How does an antibody grip a surface that mixes charges of both signs with exposed backbone and small nonpolar patches? Each polar group it buries gives up water and needs a partner in return. That is the problem this site on UPF0235 protein HY30_17470, from Alphaproteobacteria, poses for an antibody Fv.

Target: MHRLTVRVQPNASADRIEGPETDAAGRTYLKVRVRAVPEDGKANAAVEKLLAKHLGLPKSAVRVVTGGKNRLKGLDIDGPPDLAAVLAGMMRE

Starting binder: VH: QVQLVQSGAEVKKPGSSVKVSCKASGGTFTNYIYSWVRQAPGQGLEYLGYIAPLTSYINYNEKFKGRVTITADKSTSTAYMELSSLRSEDTAVYYCARQKLKIAGDDIDEYVWGQGTMVTVSS VL: DVVMTQSPLSLPVTLGQPASISCRSSQSLLDSDGDTYLNWFQQRPGQSPRRLIYKASTRDSGVPDRFSGSGSGTDFTLKISRVEAEDVGVYYCMQDLKWPYTFGQGTKLEIK

The predicted pose of the binder on its target:
């Protein structure tokens, strides 16, 4: 089980992974944009789909587990061991 | 341009194995999912499985009961499918196909097929 | 597995006339993300399949605008507004919502 923190911009013009961002407290998260509206879990589903497709995983492998109604969301990602290096690379740039 | 070039036709005896290669050119190999689909003569299309080389994730169709093995070699940009314990009903054209992963949220979706590999299983 | 059922299985058409192919899935292809996971493929004689339509109604790159897809839920239609000689082949619907992904039986389009 792998973990990832994302900051989500809903109602965007595209579904896109924009890259890592580190805040003043030293916390790093991945910026993502989705077309989906922020209602009824639609943005959560769009984020799960976007990450799963980007990582070549089934949609069920990516789940929003924290921050479901917030722009800052915690994800659980179930995948092979090689996934750890891929996620680390995304968080560096 | 994206191209998928498969290995040549094969004639096999029942009980043997066949390994089909699918060489990709164009684009970055790990930006795609590689699928294997077969078509028996005069029949429809059937998925065997797929691999995502980026993460090494593999999904198999349970119908083949562990007879199919799908691999990828990143260094040669080649996907492979091996089918073991061949039966006459495995006679088919085997296709590889690839679909682009979304890298940066771009919505260009790409689905490209290889030329197919005829595998004939006969005694 | 999701069963995909096409009709008709054989479709003779006069050049220049419209053609319509139906596809029904055994369960809804609409996902919670708002997308519908229904694709249409064309296989010309002796060739590999080519995707025409994805997400039920979006034409793939380079596909002529005489091809259109419609439908929702479990019922889908591929239409060709004016059939050309190059359209001869077998047409398949395919769902990619639930693994294993499954195809319809195919519809053979012929010029009569």
């Amino acid at each position: 089980m792998h973990r990832l923190t994302v900051r989500v911009q809903p109602n965007a013009s595209a579904d896109r992974i924009e890259g890592p961002e580190t805040d003043a407290a030293g916390r790093t998260y991945l910026k993502v944009r989705v077309r989906a509206v922020p209602e009824d879990g639609k943005a959560n589903a769009a984020v799960e789909k976007l990450l799963a497709k980007h990582l070549g995983l089934p949609k069920s492998a990516v789940r929003v587990v924290t921050g479901g109604k917030n722009r800052l969301k915690g994800l659980d990602i179930d995948g092979p061991p090689d996934l750890a290096a891929v996620l680390a690379g995304m968080m560096r740039e | 341009q994206v191209q998928l070039v498969q290995s040549g036709a094969e004639v096999k005896k029942p009980g043997s194995s066949v390994k089909v290669s699918c060489k990709a050119s164009g684009g970055t190999f790990t930006n795609y999912i590689y699928s294997w689909v077969r078509q028996a003569p005069g029949q429809g299309l059937e998925y065997l499985g797929y691999i995502a080389p980026l993460t090494s994730y593999i999904n198999y169709n349970e119908k083949f009961k562990g007879r199919v093995t799908i691999t990828a070699d990143k260094s040669t940009s080649t996907a492979y499918m091996e089918l073991s314990s061949l039966r006459s009903e495995d006679t088919a054209v085997y296709y590889c196909a690839r679909q682009k992963l979304k890298i940066a949220g771009d919505d260009i979706d790409e689905y490209v097929w290889g030329q197919g590999t005829m595998v004939t299983v006969s005694s | 597995d999701v069963v995909m059922t096409q009709s008709p299985l054989s479709l003779p058409v006069t050049l220049g006339q419209p053609a319509s192919i139906s596809c029904r899935s055994s369960q809804s292809l609409l996902d919670s993300d708002g997308d519908t996971y229904l694709n249409w493929f064309q296989q010309r004689p002796g060739q590999s399949p080519r995707r025409l339509i994805y997400k039920a109604s979006t034409r793939d790159s380079g596909v002529p605008d005489r091809f259109s897809g419609s439908g929702s839920g479990t019922d889908f239609t591929l239409k060709i507004s004016r059939v050309e000689a190059e359209d001869v082949g077998v047409y398949y619907c395919m769902q990619d919502l639930k693994w294993p992904y499954t195809f319809g039986q195919g519809t053979k389009l012929e010029i009569k």

All structures and binding effects here are computed, not measured. Numbering is sequential along each chain, and binder residues are marked heavy or light. Each round mutates the template, the best design so far.

## Round 1: heavy 105

Suppose heavy Gly105 to Asp is introduced in CDR-H3. What happens to binding?

Prediction: Binding increases, and the mutation enters the template. Glycine only grazes target Asp15 and Arg16. Aspartate forms a salt bridge with target Arg35 and hydrogen-bonds to the backbone of target Asp15, while heavy Ile103 gains packing and a backbone hydrogen bond with target Ile17. These gains apparently outweigh repulsion between the neighbouring aspartates.

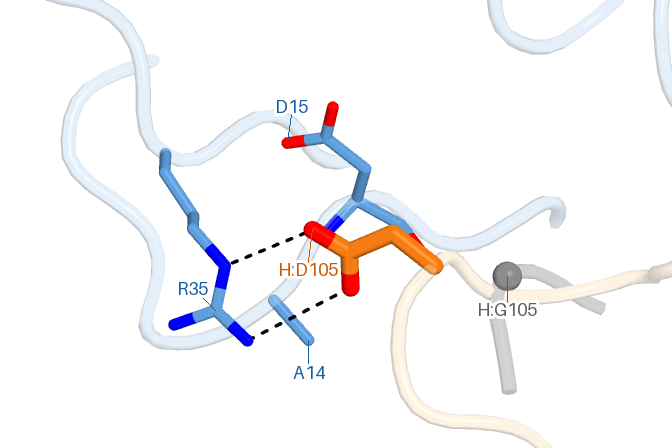
Overlay of heavy Gly105 to Asp, with the old residue gray, the new orange, and target Ala14, Asp15 and Arg35 blue. Throughout, dashed lines are the polar contacts of just the one model drawn; a bond that most other predictions lack is treated as absent in the text.

## Round 2: light 33

Should light Asp33 to Glu, in CDR-L1, be considered a downgrade?

Prediction: No, an upgrade, and it is carried forward. Aspartate lies against target Lys49 and pairs with its charge. Glutamate keeps that salt bridge, adds one to target Lys59 and touches target Ala45, probably thanks to its longer reach.

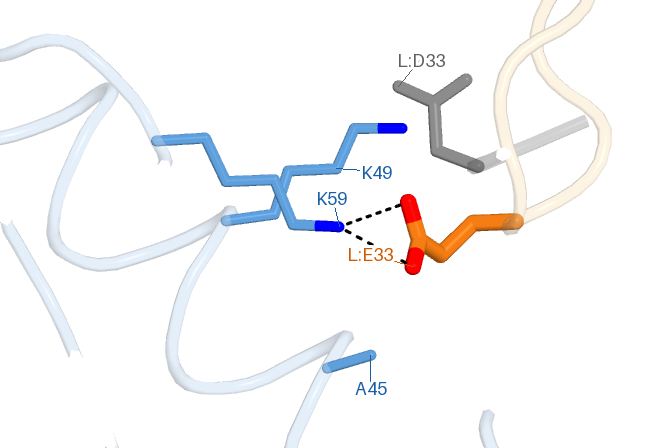
Light Asp33 to Glu, with target Ala45, Lys49 and Lys59.

## Round 3: heavy 55 and 104

Would heavy Thr55 to Ser with heavy Ala104 to Arg make a stronger or weaker candidate?

Prediction: Weaker, it seems, so the template stands. In CDR-H2, serine keeps threonine's hydrogen bond to the target Leu55 backbone but loses its packing. Arginine, like alanine, rests against target Arg16, but brings a like charge, and heavy Ile103 loses its packing with target Ile17. Either mutation could be responsible.

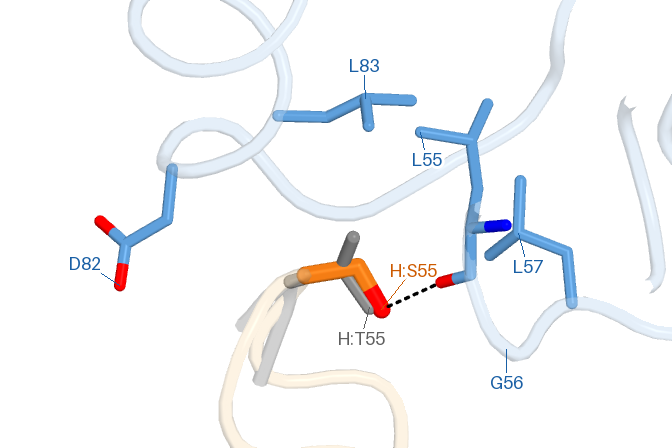
Heavy Thr55 to Ser, with target Leu55, Gly56 and Leu57.

## Round 4: light 32

Is the light Ser32 to Trp version a better binder than the template?

Prediction: No, a far poorer one. Serine only brushes target Lys59, and the variant cannot be placed reliably on the target. The large indole may not fit this part of CDR-L1, but no contacts confirm that.

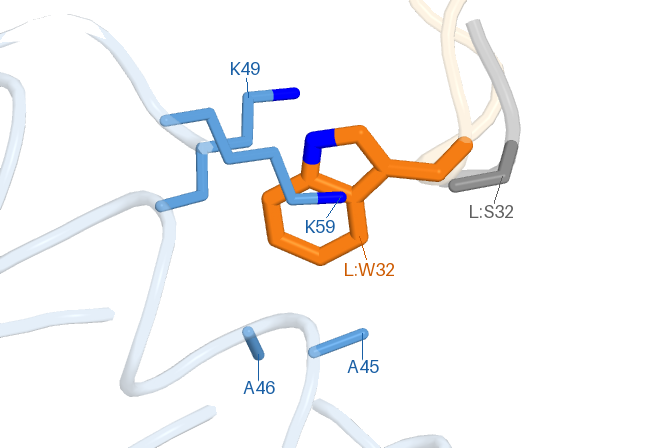
Overlay of light Ser32 to Trp, with target Lys49 and Lys59.

## Round 5: heavy 103 and 104

What happens to binding with heavy Ile103 to Ser and heavy Ala104 to Ser?

Prediction: Binding increases, and both mutations join the template. Heavy Ser103 gives up isoleucine's packing against target Ile17 and His54 but keeps the backbone hydrogen bond to Ile17. Heavy Ser104 stays against target Arg16 and adds a hydrogen bond to the target Asp15 backbone. Small polar residues seem to suit this exposed backbone, though neither mutation can be credited alone.

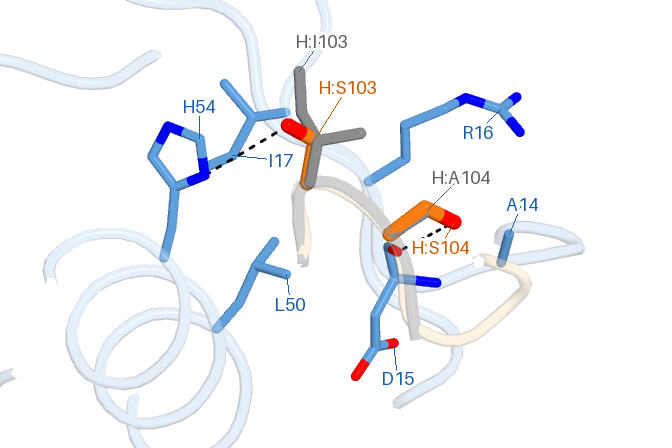
Heavy Ile103 to Ser and Ala104 to Ser, with target Asp15, Arg16, Ile17 and His54.

## Round 6: light 37

Is light Tyr37 to His a downgrade from the template?

Prediction: Yes, a large one. This CDR-L1 tyrosine hydrogen-bonds to target Lys49 and Lys59 in the starting design, but now only skims target Lys49 and Lys53. Histidine leaves the binding mode uncertain, which such slight contacts do not explain.

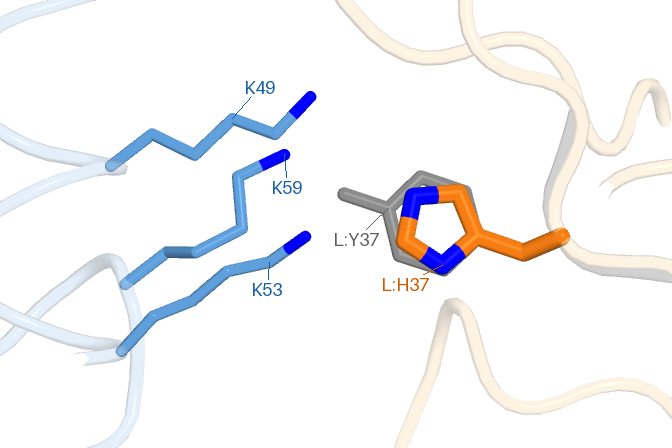
Overlay of light Tyr37 to His, with target Lys49, Lys53 and Lys59.

## Round 7: heavy 102

Would heavy Lys102 to Asp, in CDR-H3, give a stronger or weaker candidate?

Prediction: Much weaker, it seems. Lysine hydrogen-bonds to target His54 through its backbone, and the variant yields no dependable complex. Aspartate has the same backbone atoms, so the effect may be indirect, perhaps through loop shape.

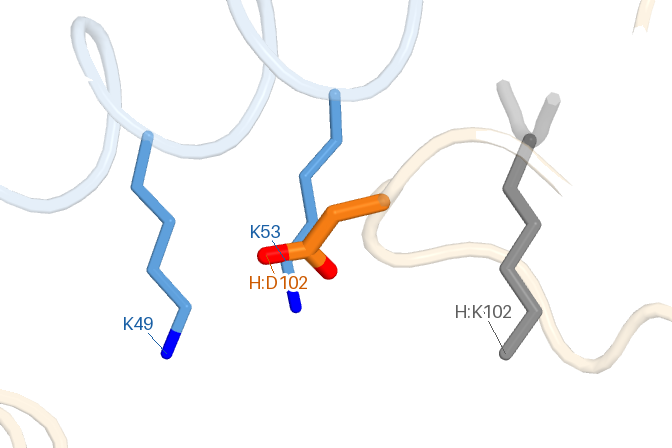
Overlay of heavy Lys102 to Asp, with target Lys49 and Lys53.

## Round 8: light 33

Does returning light Glu33 to Asp make a better binder than the current template?

Prediction: No, a poorer one. In this template, glutamate simply rests against target Lys49. Aspartate does so too and adds a salt bridge, but light Asp31 loses its own bridge to that lysine. The two aspartates may compete for one partner.

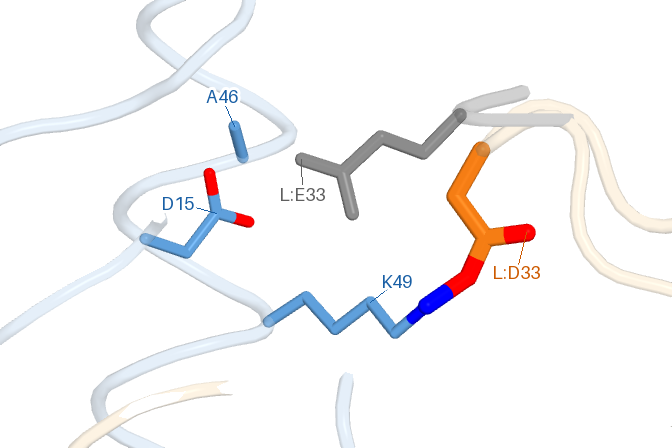
Light Glu33 to Asp, with target Ala46 and Lys49.

## Round 9: heavy 102

Suppose heavy Lys102 to Thr is introduced. How does binding respond?

Prediction: Binding decreases sharply. The backbone hydrogen bond to target His54 disappears, threonine scarcely reaches target Lys53, and heavy Ser56 loses its packing against target Asp82. Since a neutral residue also fares badly, negative charge alone is unlikely to explain round 7.

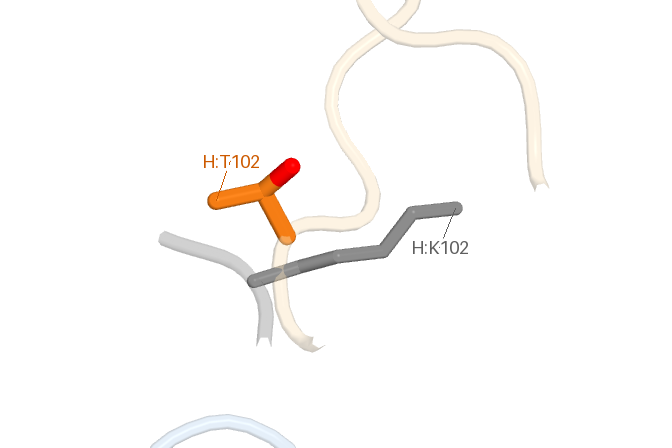
Close-up of heavy Lys102 to Thr.

## Round 10: heavy 106

Should heavy Asp106 to Lys, in CDR-H3, count as a downgrade?

Prediction: No, essentially a lateral move, and the template keeps aspartate. A salt bridge with target Arg35 gives way to a like-charge approach, but the lysine and heavy Asp105 both gain contact with target Ala14. That packing may compensate, or the bridge may contribute little.

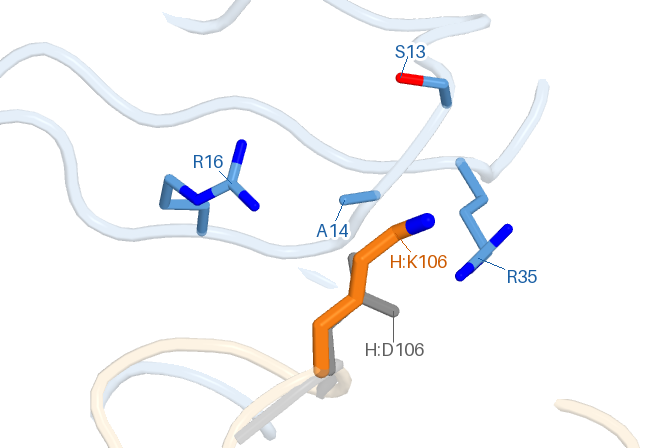
Heavy Asp106 to Lys, with target Ala14, Arg16 and Arg35.

## Round 11: heavy 105 and light 31

Is a candidate carrying heavy Asp105 to Gln and light Asp31 to Trp stronger or weaker?

Prediction: Much weaker, it seems, with no trustworthy bound arrangement. In the template, heavy Asp105 pairs with target Arg35 and light Asp31 with target Lys49. Losing either charge could hurt, as could tryptophan's bulk, and the effects cannot be separated.

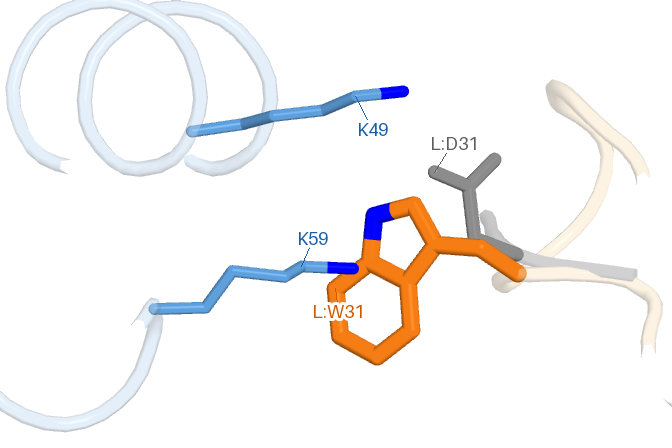
Overlay of light Asp31 to Trp, with target Lys49 and Lys59.

## Round 12: heavy 55

Does heavy Thr55 to Ser, on its own, give a better binder?

Prediction: No, a far poorer one, whose placement is uncertain. Threonine both hydrogen-bonds to target Leu55 and nestles against it. Serine keeps the hydroxyl but lacks the methyl group, so lost packing, as seen in round 3, is a plausible cause. Why that double mutant suffers less is unclear.

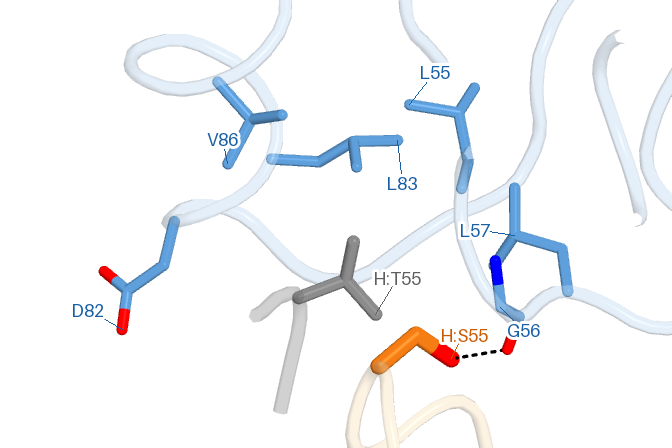
Heavy Thr55 to Ser, with target Leu55, Leu83 and Val86.

## Round 13: heavy 104

What does heavy Ser104 to Met do to binding?

Prediction: Binding decreases greatly. Methionine meets target Ile17 in place of serine's contacts with target Asp15 and Arg16. Heavy Ser103 and Asp105 lose their backbone pairing with the target, and heavy Leu101 leaves target His54. The longer side chain appears to pull CDR-H3 out of register.

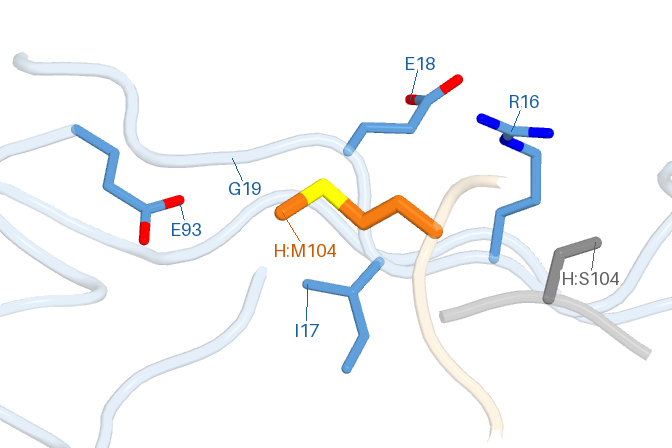
Overlay of heavy Ser104 to Met, with target Arg16, Ile17 and Glu18.

## Round 14: heavy 57

Would heavy Tyr57 to Trp, in CDR-H2, be a downgrade?

Prediction: Yes, a large one. Tyrosine lies across target Leu57, Pro58 and Pro80, whereas tryptophan misses Pro80. Heavy Ser56 also shifts its packing from target Asp82 to Pro80. This nonpolar patch seems to reward ring shape over size.

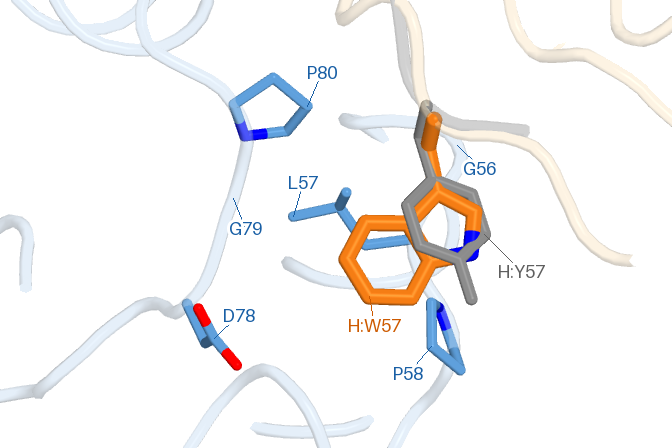
Heavy Tyr57 to Trp, with target Leu57, Pro58 and Pro80.

## Round 15: light 33

Does light Glu33 to Asn make the candidate stronger or weaker?

Prediction: Far weaker, it seems, and no convincing complex emerges. Glutamate lies against target Lys49, and asparagine is both shorter and neutral. With aspartate falling between them, both length and negative charge probably matter beside this lysine.

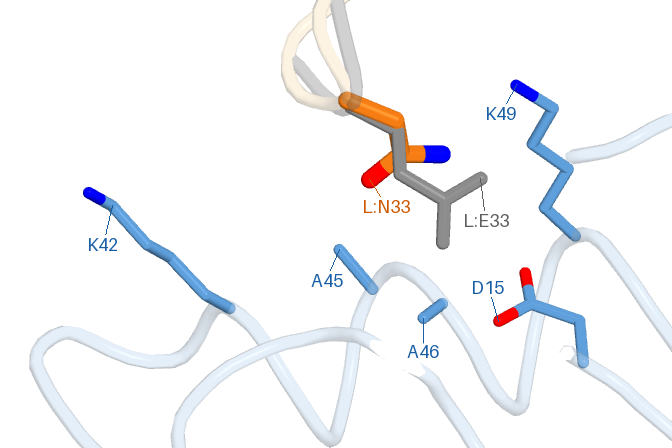
Overlay of light Glu33 to Asn, with target Ala45, Ala46 and Lys49.

## Round 16: heavy 104 and light 31

Is the version with heavy Ser104 to Asn and light Asp31 to Met the better binder?

Prediction: No, it is much poorer and has no well-defined position on the target. Asparagine may fit badly where serine bonds to the target Asp15 backbone, and methionine cannot replace aspartate's salt bridge to target Lys49. Neither mutation is tested alone.

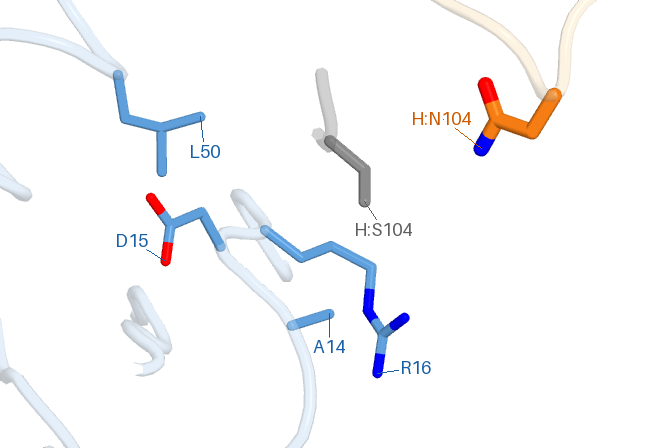
Overlay of heavy Ser104 to Asn, with target Ala14, Asp15 and Arg16.

## Round 17: heavy 56 and 105

Suppose heavy Ser56 to Leu and heavy Asp105 to Lys arrive together. What happens to binding?

Prediction: Binding decreases steeply. Leucine loses serine's hydrogen bond to target Asp82 and only grazes it and Pro80. Lysine finds no lasting partner, plausibly because target Arg35 repels it. Heavy Ser103 and Ser104 lose their hold on target residues 15 to 17, while heavy Lys102 gains contacts with target Leu50 and Lys53. Each mutation's share is unknown.

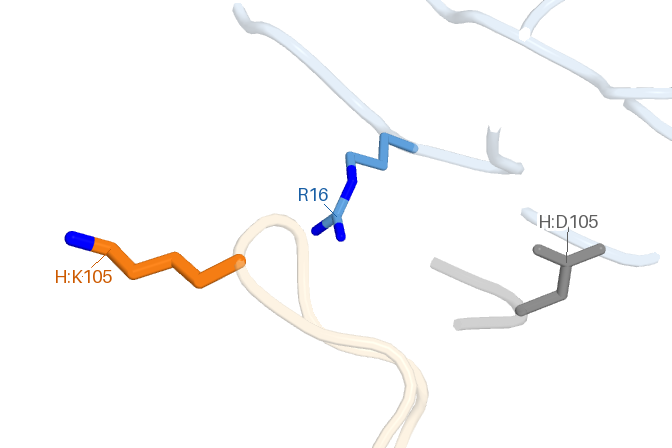
Overlay of heavy Asp105 to Lys, with target Arg16.

## What the target asks of a binder

The best design overall is the template from round 5, predicted to bind far better than the start. It carries heavy Ile103 to Ser, Ala104 to Ser and Gly105 to Asp, plus light Asp33 to Glu.

Final binder: VH: QVQLVQSGAEVKKPGSSVKVSCKASGGTFTNYIYSWVRQAPGQGLEYLGYIAPLTSYINYNEKFKGRVTITADKSTSTAYMELSSLRSEDTAVYYCARQKLKSSDDDIDEYVWGQGTMVTVSS VL: DVVMTQSPLSLPVTLGQPASISCRSSQSLLDSEGDTYLNWFQQRPGQSPRRLIYKASTRDSGVPDRFSGSGSGTDFTLKISRVEAEDVGVYYCMQDLKWPYTFGQGTKLEIK

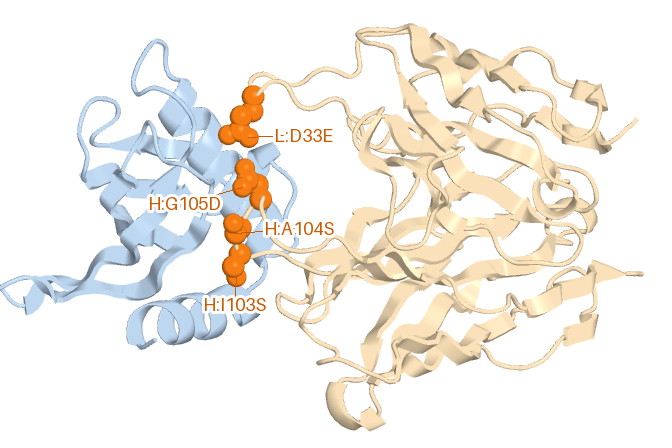
The final complex, with the target pale blue, the binder pale orange and side chains that differ from the start as orange spheres.

In CDR-H3, the predictions favor small polar residues at heavy 103 and 104, following the backbone of target Asp15 to Ile17, and aspartate at heavy 105 facing target Arg35. They favor keeping heavy Lys102 beside target His54, while heavy 106 tolerates a charge reversal. In CDR-H2, they favor heavy Thr55 against target Leu55, heavy Tyr57 across the leucine and proline patch and, less certainly, heavy Ser56 at target Asp82. In CDR-L1, they favor acidic residues around target Lys49, with glutamate at light 33 between light Asp31 and Asp35, although neither aspartate is tested alone.

The predictions disfavor long side chains at heavy 104, tryptophan at heavy 57 or light 32, and probably loss of the negative charge at heavy 105 or light 31. They also caution against treating sparse contacts as permission to mutate, since the replacements tried at heavy Lys102 and light Tyr37 all carry a large predicted cost.